A nanobody against a DUF1878 domain-containing protein

The target was a DUF1878 domain-containing protein from Bacillaceae, possibly a single domain of it: MDSIEKRLETLEYYQTLFFQMIDKNAGPFFHLVIKNGLTKEEIEGIHAICQELQSQYEDQKAQGLVIYTDLLTQFAGQLHPKLNVDETVQALLKQSLYRELMEEFSKIIHA

The starting binder was a nanobody of 123 residues: QVQLQESGGGLVQAGGSLRLSCTASGRTNSIIKMGWFRQAPGKDREFVAAIRWSDGSTDNAGSVKGRFTISRDNAKNTVYLQMNSLKPEDTAVYYCAARSISNPRGIRKYPYWGQGTQVTVSS

Folding the sequences together gives this model.
Amino acid sequence: MDSIEKRLETLEYYQTLFFQMIDKNAGPFFHLVIKNGLTKEEIEGIHAICQELQSQYEDQKAQGLVIYTDLLTQFAGQLHPKLNVDETVQALLKQSLYRELMEEFSKIIHA
Amino acid sequence: QVQLQESGGGLVQAGGSLRLSCTASGRTNSIIKMGWFRQAPGKDREFVAAIRWSDGSTDNAGSVKGRFTISRDNAKNTVYLQMNSLKPEDTAVYYCAARSISNPRGIRKYPYWGQGTQVTVSS
Repeated sequence: MDSIEKRLETLEYYQTLFFQMIDKNAGPFFHLVIKNGLTKEEIEGIHAICQELQSQYEDQKAQGLVIYTDLLTQFAGQLHPKLNVDETVQALLKQSLYRELMEEFSKIIHA
Repeated sequence: QVQLQESGGGLVQAGGSLRLSCTASGRTNSIIKMGWFRQAPGKDREFVAAIRWSDGSTDNAGSVKGRFTISRDNAKNTVYLQMNSLKPEDTAVYYCAARSISNPRGIRKYPYWGQGTQVTVSS
């Protein structure tokens, strides 16, 4: 019977092999969080931030606002420090996660 | 807030090479772009090269195109300027600069600057 440690080593090695095989264009955000070693809880935290900001975006849009720089500043302040903000926005956008919000953020960053 | 520290400057003979480094500290995960500017005595500061953090795309001034290469190491929050085929006209103080989301004024301009590192190319 293999020890738990040996089984974890094997699985971690398989993860590196799968990572080399994966087309990063199919899941750029998943690729980004795995590459940076984020835990499940940390990834769920990113989704929670994005879900909250998306709700605020929808409310502001319904009120007629067209400038969302404050939301981007909040995103930048809350995002996990291992992740670059611009890189994360592009990864989320390319994976079609929070698409309208990330499109607005991308416009601000690249204007 | 982002602080920038340059290194790697020095004296080199024409035709030689140098590699400059710039390391960012502080709120570095909001960096959009990092780049290099230079200023020769009695001249205006001029753009040299820049790299976008998110995708690694680069932009080089025409005067250094083909001779200088900008690159990055995301894990170390560091950009490099590899300067090859150096000429006496490349003599200047080289400054690292950054654009960041954490400074609203800086999203479109470079508000963060290092102290500079001297590069001297002798003939």

The site comprised a helical stretch of the target from Thr69 to Gly77, the loop from Leu79 to Asn84, the next helix at Val85 to Glu87, and the end of the chain from Ile108 to Ala111. The nanobody faced it with its three binding loops, CDR1, CDR2 and CDR3. Numbering is sequential along each chain and follows no antibody scheme. All structures and outcomes here were predicted by computer, with no experimental check.

In trial 1, p.Asn29Leu greatly reduced predicted binding relative to the starting design, which served as the running best. The binder's Asn29, in CDR1, had rested against the target's Pro81 and hydrogen-bonded to the backbone of Leu83, while its own backbone bonded to Asn84 and Val85. With leucine, the binder could not be placed reliably. Leucine is similar in size but has no polar group, so the amide probably helped to register CDR1 against the target loop.

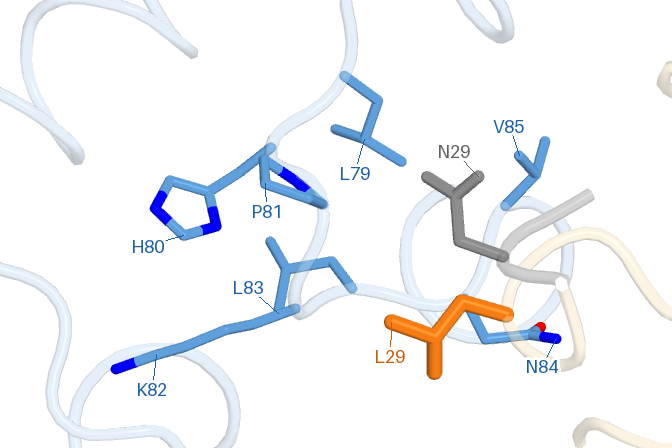
The replacement p.Asn29Leu beside target residues Leu79 to Val85, with the old side chain gray, the new one orange and the target blue. Throughout, dashed lines are the polar contacts of just the one model drawn; the description keeps to bonds found in a majority of the models.

Trial 2 combined p.Arg27Leu and p.Trp53Thr, and underperformed badly in silico. Arg27 in CDR1 had only grazed the target's Ala76 and Gly77, whereas Trp53 in CDR2 had lain against its Asn84. The variant had no dependable binding position. Threonine cannot supply the broad face of an indole ring, but the loss of arginine may also have mattered.

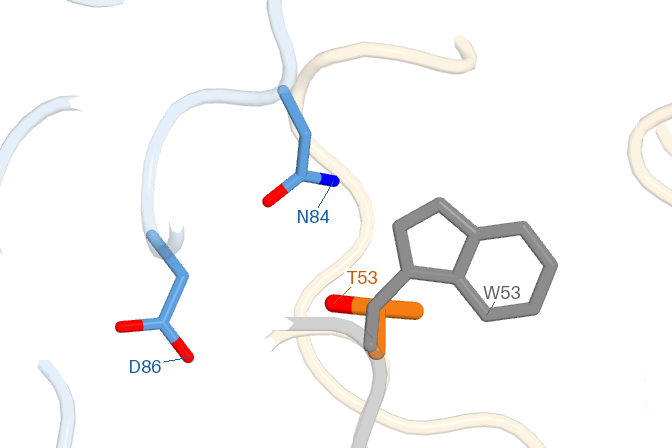
The replacement p.Trp53Thr near the target's Asn84 and Asp86.

Trial 3 made p.Thr28Gln, p.Asn29Leu and p.Ser54Lys, and was far inferior by the score. The binder's Thr28 had brushed the target's Asn84, and Ser54 in CDR2 had hydrogen-bonded to Asp86 while fitting against Asp86 and Glu87. The model no longer settled on a complex. Since leucine at position 29 had done as much alone, little could be learned about the other two replacements.

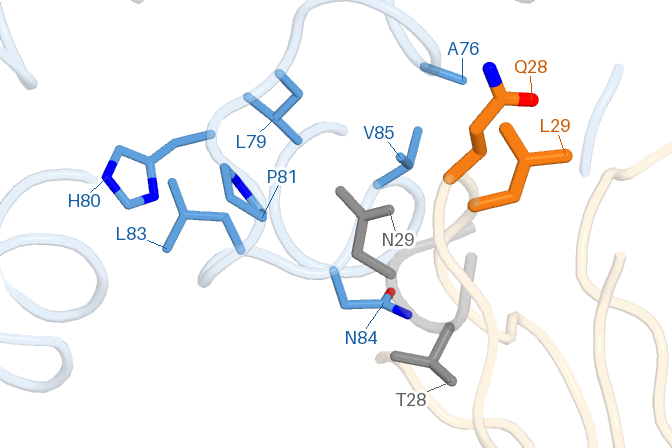
The replacements p.Asn29Leu and p.Thr28Gln, laid onto the earlier design's pose, near the target's Ala76 and Leu79 to Val85.

The replacements of trial 4, p.Arg27Asn, p.Ile32Lys and p.Ile101Met, were expected to hurt severely. Ile32 in CDR1 had touched the target's Ile109, and Ile101 in CDR3 had nestled among its Leu72, Ala76, Val85 and Ile109. No credible docking remained. Lysine brought a charge to this hydrophobic patch and methionine a longer, more flexible chain. Either could have disturbed it, and their effects could not be separated from that of removing Arg27.

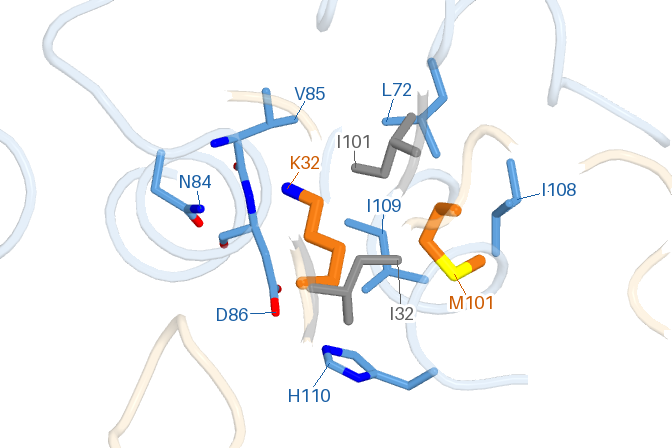
The replacements p.Ile101Met and p.Ile32Lys, laid onto the earlier design's pose, near the target's Leu72, Val85 and Ile109.

With p.Ser57Thr in trial 5, predicted binding was essentially unchanged, and the replacement was not kept. Neither side chain at this CDR2 position made lasting contact with the target, so the added methyl group presumably had little to gain or disturb.

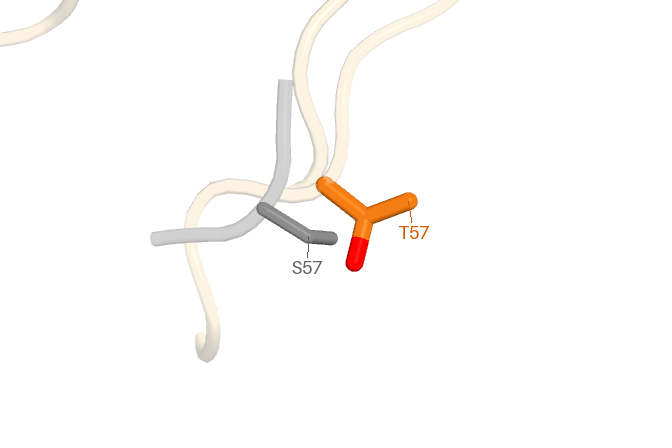
The replacement p.Ser57Thr, with no target residue close enough to be drawn.

Trial 6 paired p.Ile32Glu with p.Ser54Thr, and predicted binding fell sharply. The binder's placement became uncertain. Glutamate put a carboxylate where isoleucine had met the target's Ile109, not far from the acidic Asp86. Threonine retained the hydroxyl with which Ser54 could bond to Asp86, but its branch may have crowded that close fit. Either or both could have been responsible.

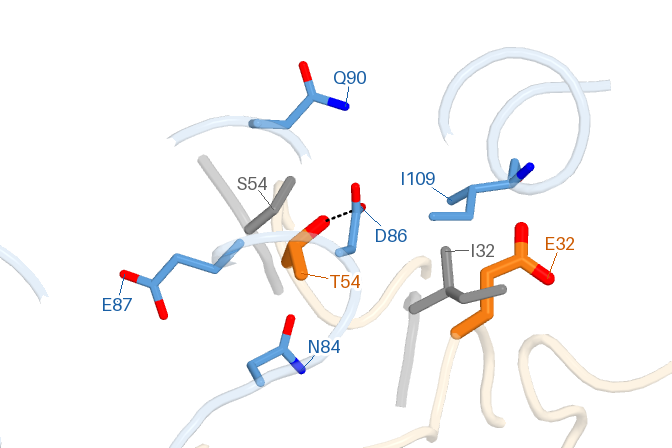
The replacements p.Ser54Thr and p.Ile32Glu near the target's Asp86, Glu87 and Ile109.

In trial 7, p.Arg52Gly with p.Ser54Pro was much inferior by the score. Arg52 in CDR2 had formed a salt bridge with the target's Asp86, and had both leaned on and hydrogen-bonded to His110. The variant yielded no trustworthy complex. The pair removed a positive charge and a hydroxyl from around Asp86, and both new residues could have altered the loop's shape.

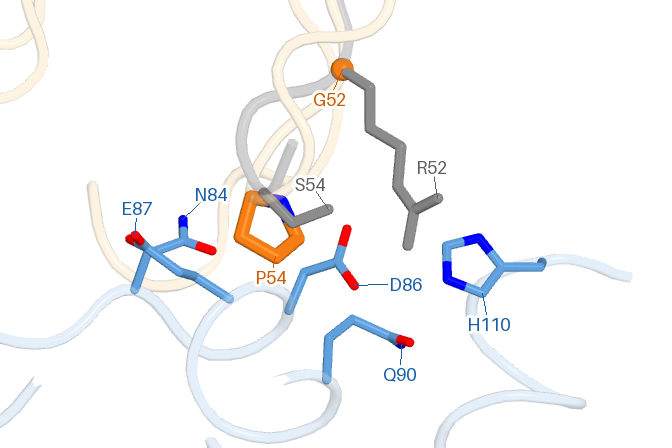
The replacements p.Ser54Pro and p.Arg52Gly, laid onto the earlier design's pose, near the target's Asp86, Glu87 and His110.

Trial 8 tested p.Arg52His alone, which greatly reduced predicted binding. Again the binder found no convincing position. Histidine is shorter than arginine and mostly uncharged at neutral pH, so it probably could not sustain the salt bridge to the target's Asp86 or reach His110 in the same way.

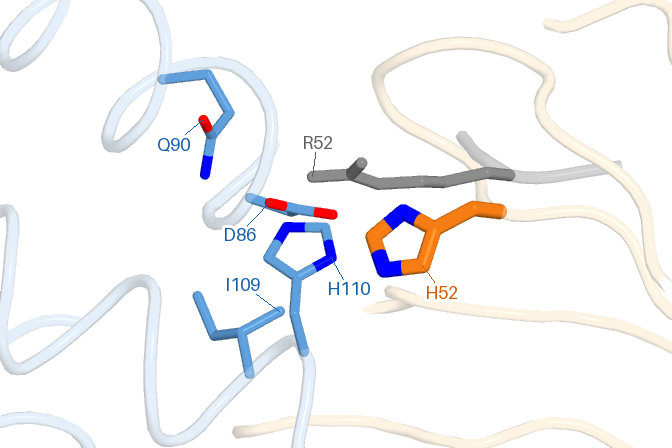
The replacement p.Arg52His near the target's Asp86, Ile109 and His110.

Trial 9 introduced p.Met34Ile, p.Arg108Glu and p.Pro111Thr, and outperformed the starting design in silico, becoming the running best. Binder positions 34 in CDR1 and 111 in CDR3 had no persistent target contact before or after. The binder's Arg108, also in CDR3, had skimmed the target's Ala111, and glutamate lost even that. The contacts did not explain the gain. An effect on loop shape was possible, but no single replacement could be credited.

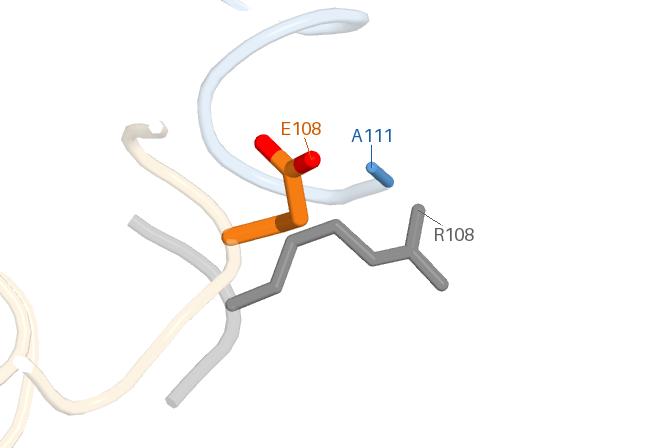
The binder replacement p.Arg108Glu near the target's Ala111.

On this new background, p.Asn29Tyr in trial 10 was expected to hurt greatly. The network joining Asn29 to the target's Pro81, Leu83, Asn84 and Val85 gave way to an unresolved binding position. Tyrosine can form hydrogen bonds, but its hydroxyl lies beyond a bulky ring. Taken with the leucine result, this suggested a need for a polar group on a short side chain.

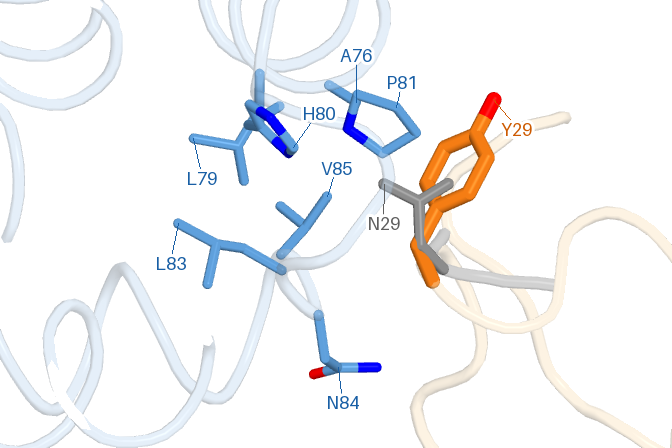
The replacement p.Asn29Tyr near the target's Ala76, Pro81, Leu83 and Asn84.

Trial 11 joined p.Asn29Tyr to p.Arg52Tyr and p.Ser54Lys, and underperformed by a wide margin in silico. No well-defined complex emerged. The binder had given up its amide at the target loop and both original side chains facing Asp86. Lysine might in principle have paired with Asp86 or Glu87, but it did not rescue a design already carrying Tyr29.

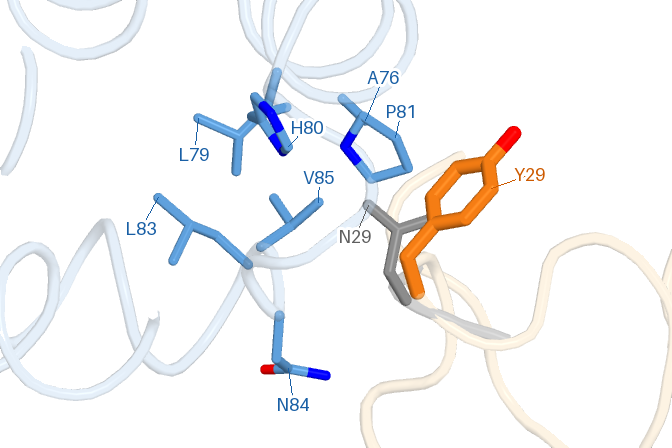
The replacement p.Asn29Tyr, laid onto the earlier design's pose, near the target's Pro81, Leu83 and Asn84.

In trial 12, p.Thr28Ile left predicted binding about the same and was not carried forward. Both side chains made only glancing contact with the target's Asn84. Exchanging a hydroxyl for hydrocarbon, while keeping the branch, apparently mattered little at this edge of CDR1.

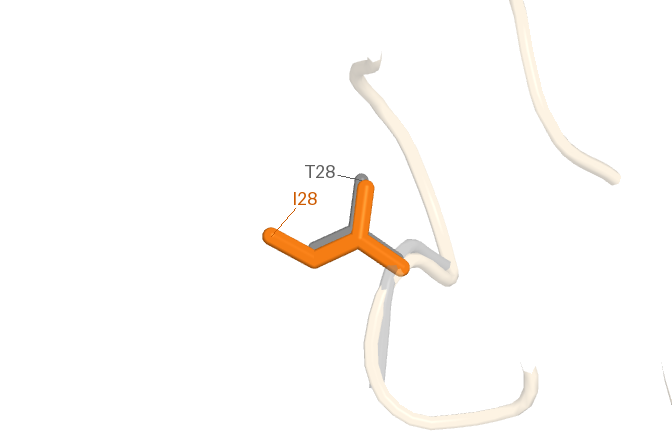
The replacement p.Thr28Ile, with no target residue close enough to be drawn.

For p.Ile32His with p.Ile101Asn, in trial 13, predicted binding was heavily reduced. The two isoleucines had shared the target's Ile109, with Ile101 also covering Leu72, Ala76 and Val85, and without them the docking was unreliable. Polar groups are costly to bury against hydrocarbon, a likely reason for the loss, though neither position was tested alone.

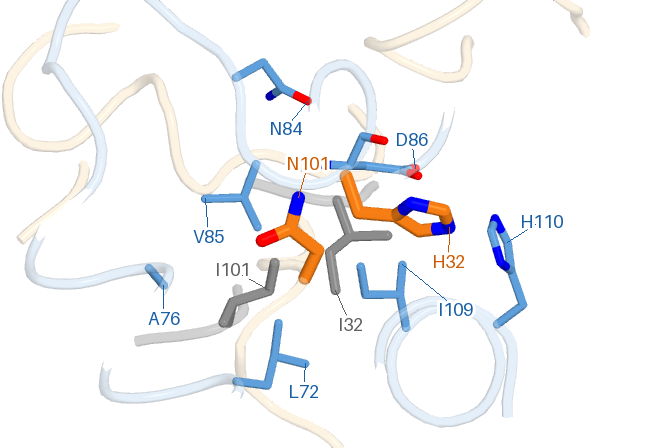
The replacements p.Ile101Asn and p.Ile32His near the target's Leu72, Ala76, Val85 and Ile109.

Trial 14 made p.Ser30Thr, which was superior by the score and joined the running best. This CDR1 residue lightly touched the target's Ala76 and Val85 both before and after. The extra methyl group may have suited those nonpolar neighbours or steadied the loop, but no new contact confirmed either idea.

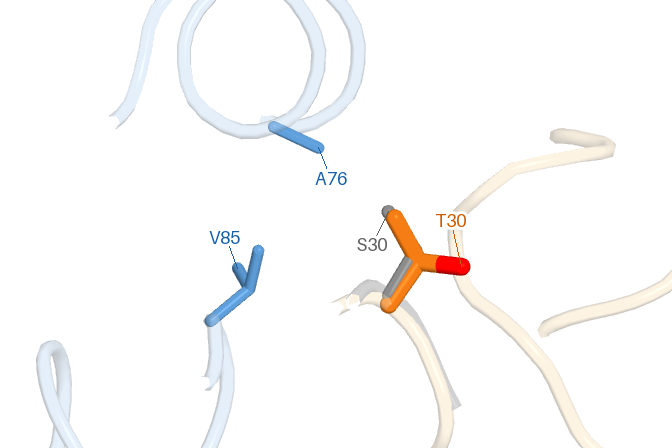
The replacement p.Ser30Thr near the target's Ala76 and Val85.

In trial 15, p.Ser100Ala and p.Gly106Leu together improved predicted binding, and both entered the running best. Neither CDR3 position held a contact with the target before or after, yet their neighbours changed. The binder's Ile101 now also met the target's Thr73, and Pro104 settled against Thr69 and Thr73, while Arg52 lost its hydrogen bond to His110. Replacing a flexible glycine or removing a hydroxyl may have favored a loop shape lying closer to the helix, but the two effects were not separated.

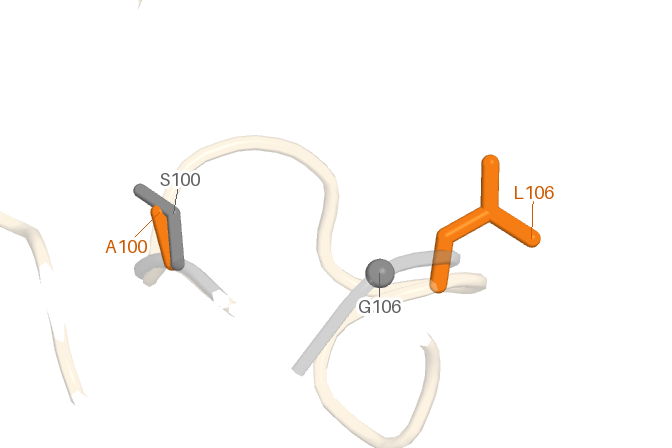
The replacements p.Ser100Ala and p.Gly106Leu, with no target residue close enough to be drawn.

Trial 16 brought p.Ile31Ser, p.Ser102Gly and p.Asn103Ser, a set expected to hurt considerably. Ile31 in CDR1 had bonded to the target's Asn84 through its backbone, while Ser102 and Asn103 in CDR3 had only grazed Thr73. The variant could not be positioned with confidence. Serine could have made the same backbone bond, so the direct contacts offered little explanation. Three smaller residues may have left the loops less well supported.

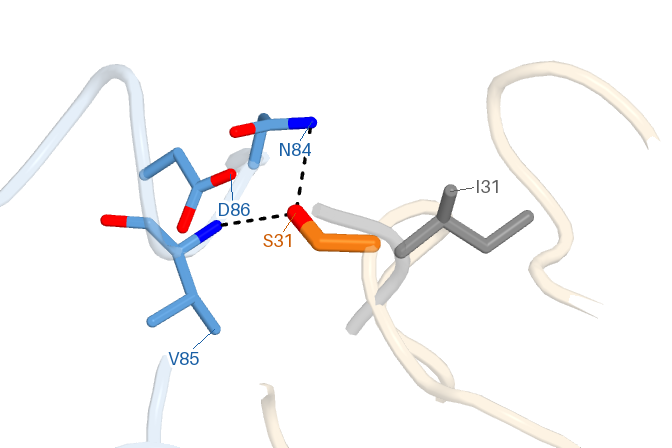
The replacement p.Ile31Ser near the target's Asn84, Val85 and Asp86.

Trial 17 applied p.Arg52His to the running best and was inferior by the score, so arginine stayed. Arg52 had still formed its salt bridge with the target's Asp86, whereas histidine made no sustained contact. The loss was milder than in trial 8, perhaps because the improved background offered more support. Since the hydrogen bond to His110 was already gone, the result pointed to the salt bridge as arginine's main contribution.

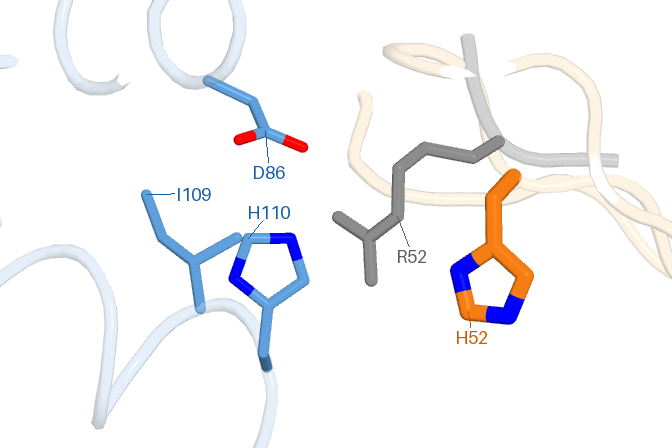
The replacement p.Arg52His near the target's Asp86, Ile109 and His110.

The best design overall was that of trial 15, carrying p.Ser30Thr, p.Met34Ile, p.Ser100Ala, p.Gly106Leu, p.Arg108Glu and p.Pro111Thr: QVQLQESGGGLVQAGGSLRLSCTASGRTNTIIKIGWFRQAPGKDREFVAAIRWSDGSTDNAGSVKGRFTISRDNAKNTVYLQMNSLKPEDTAVYYCAARAISNPRLIEKYTYWGQGTQVTVSS

It far outperformed the starting design in silico, although its interface was predicted with only moderate confidence. In this model the binder's Arg27 and Arg99 hydrogen-bonded to the target backbone at Ala76 and Ile109, respectively. The binder's Ile107 still lay against the target's Ile108, and its Glu108 now rested on the target's Ala111.

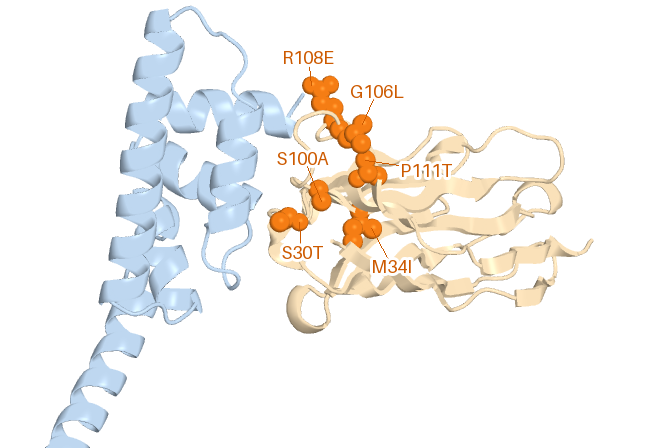
The whole final complex, with the target pale blue, the binder pale orange and side chains differing from the start as orange spheres.

For this target, the predictions favored a short polar amide at binder position 29, where asparagine engaged the stretch from Pro81 to Val85, and a long positive side chain at position 52, where arginine paired with Asp86. Less directly, because these positions changed only in combination, they favored a small hydroxyl at 54 beside Asp86 and Glu87, and branched hydrophobic side chains at 32 and 101 over the patch around Ile109. Threonine was preferred to serine at 30, and the better designs had Pro104 against the target's Thr69 and Thr73. The predictions argued against leucine or tyrosine at 29, histidine at 52, and combinations that put charged or polar groups on the hydrophobic patch or shrank several loop residues at once. The predicted gains came from positions with little or no direct contact, while the central side chains were left in place.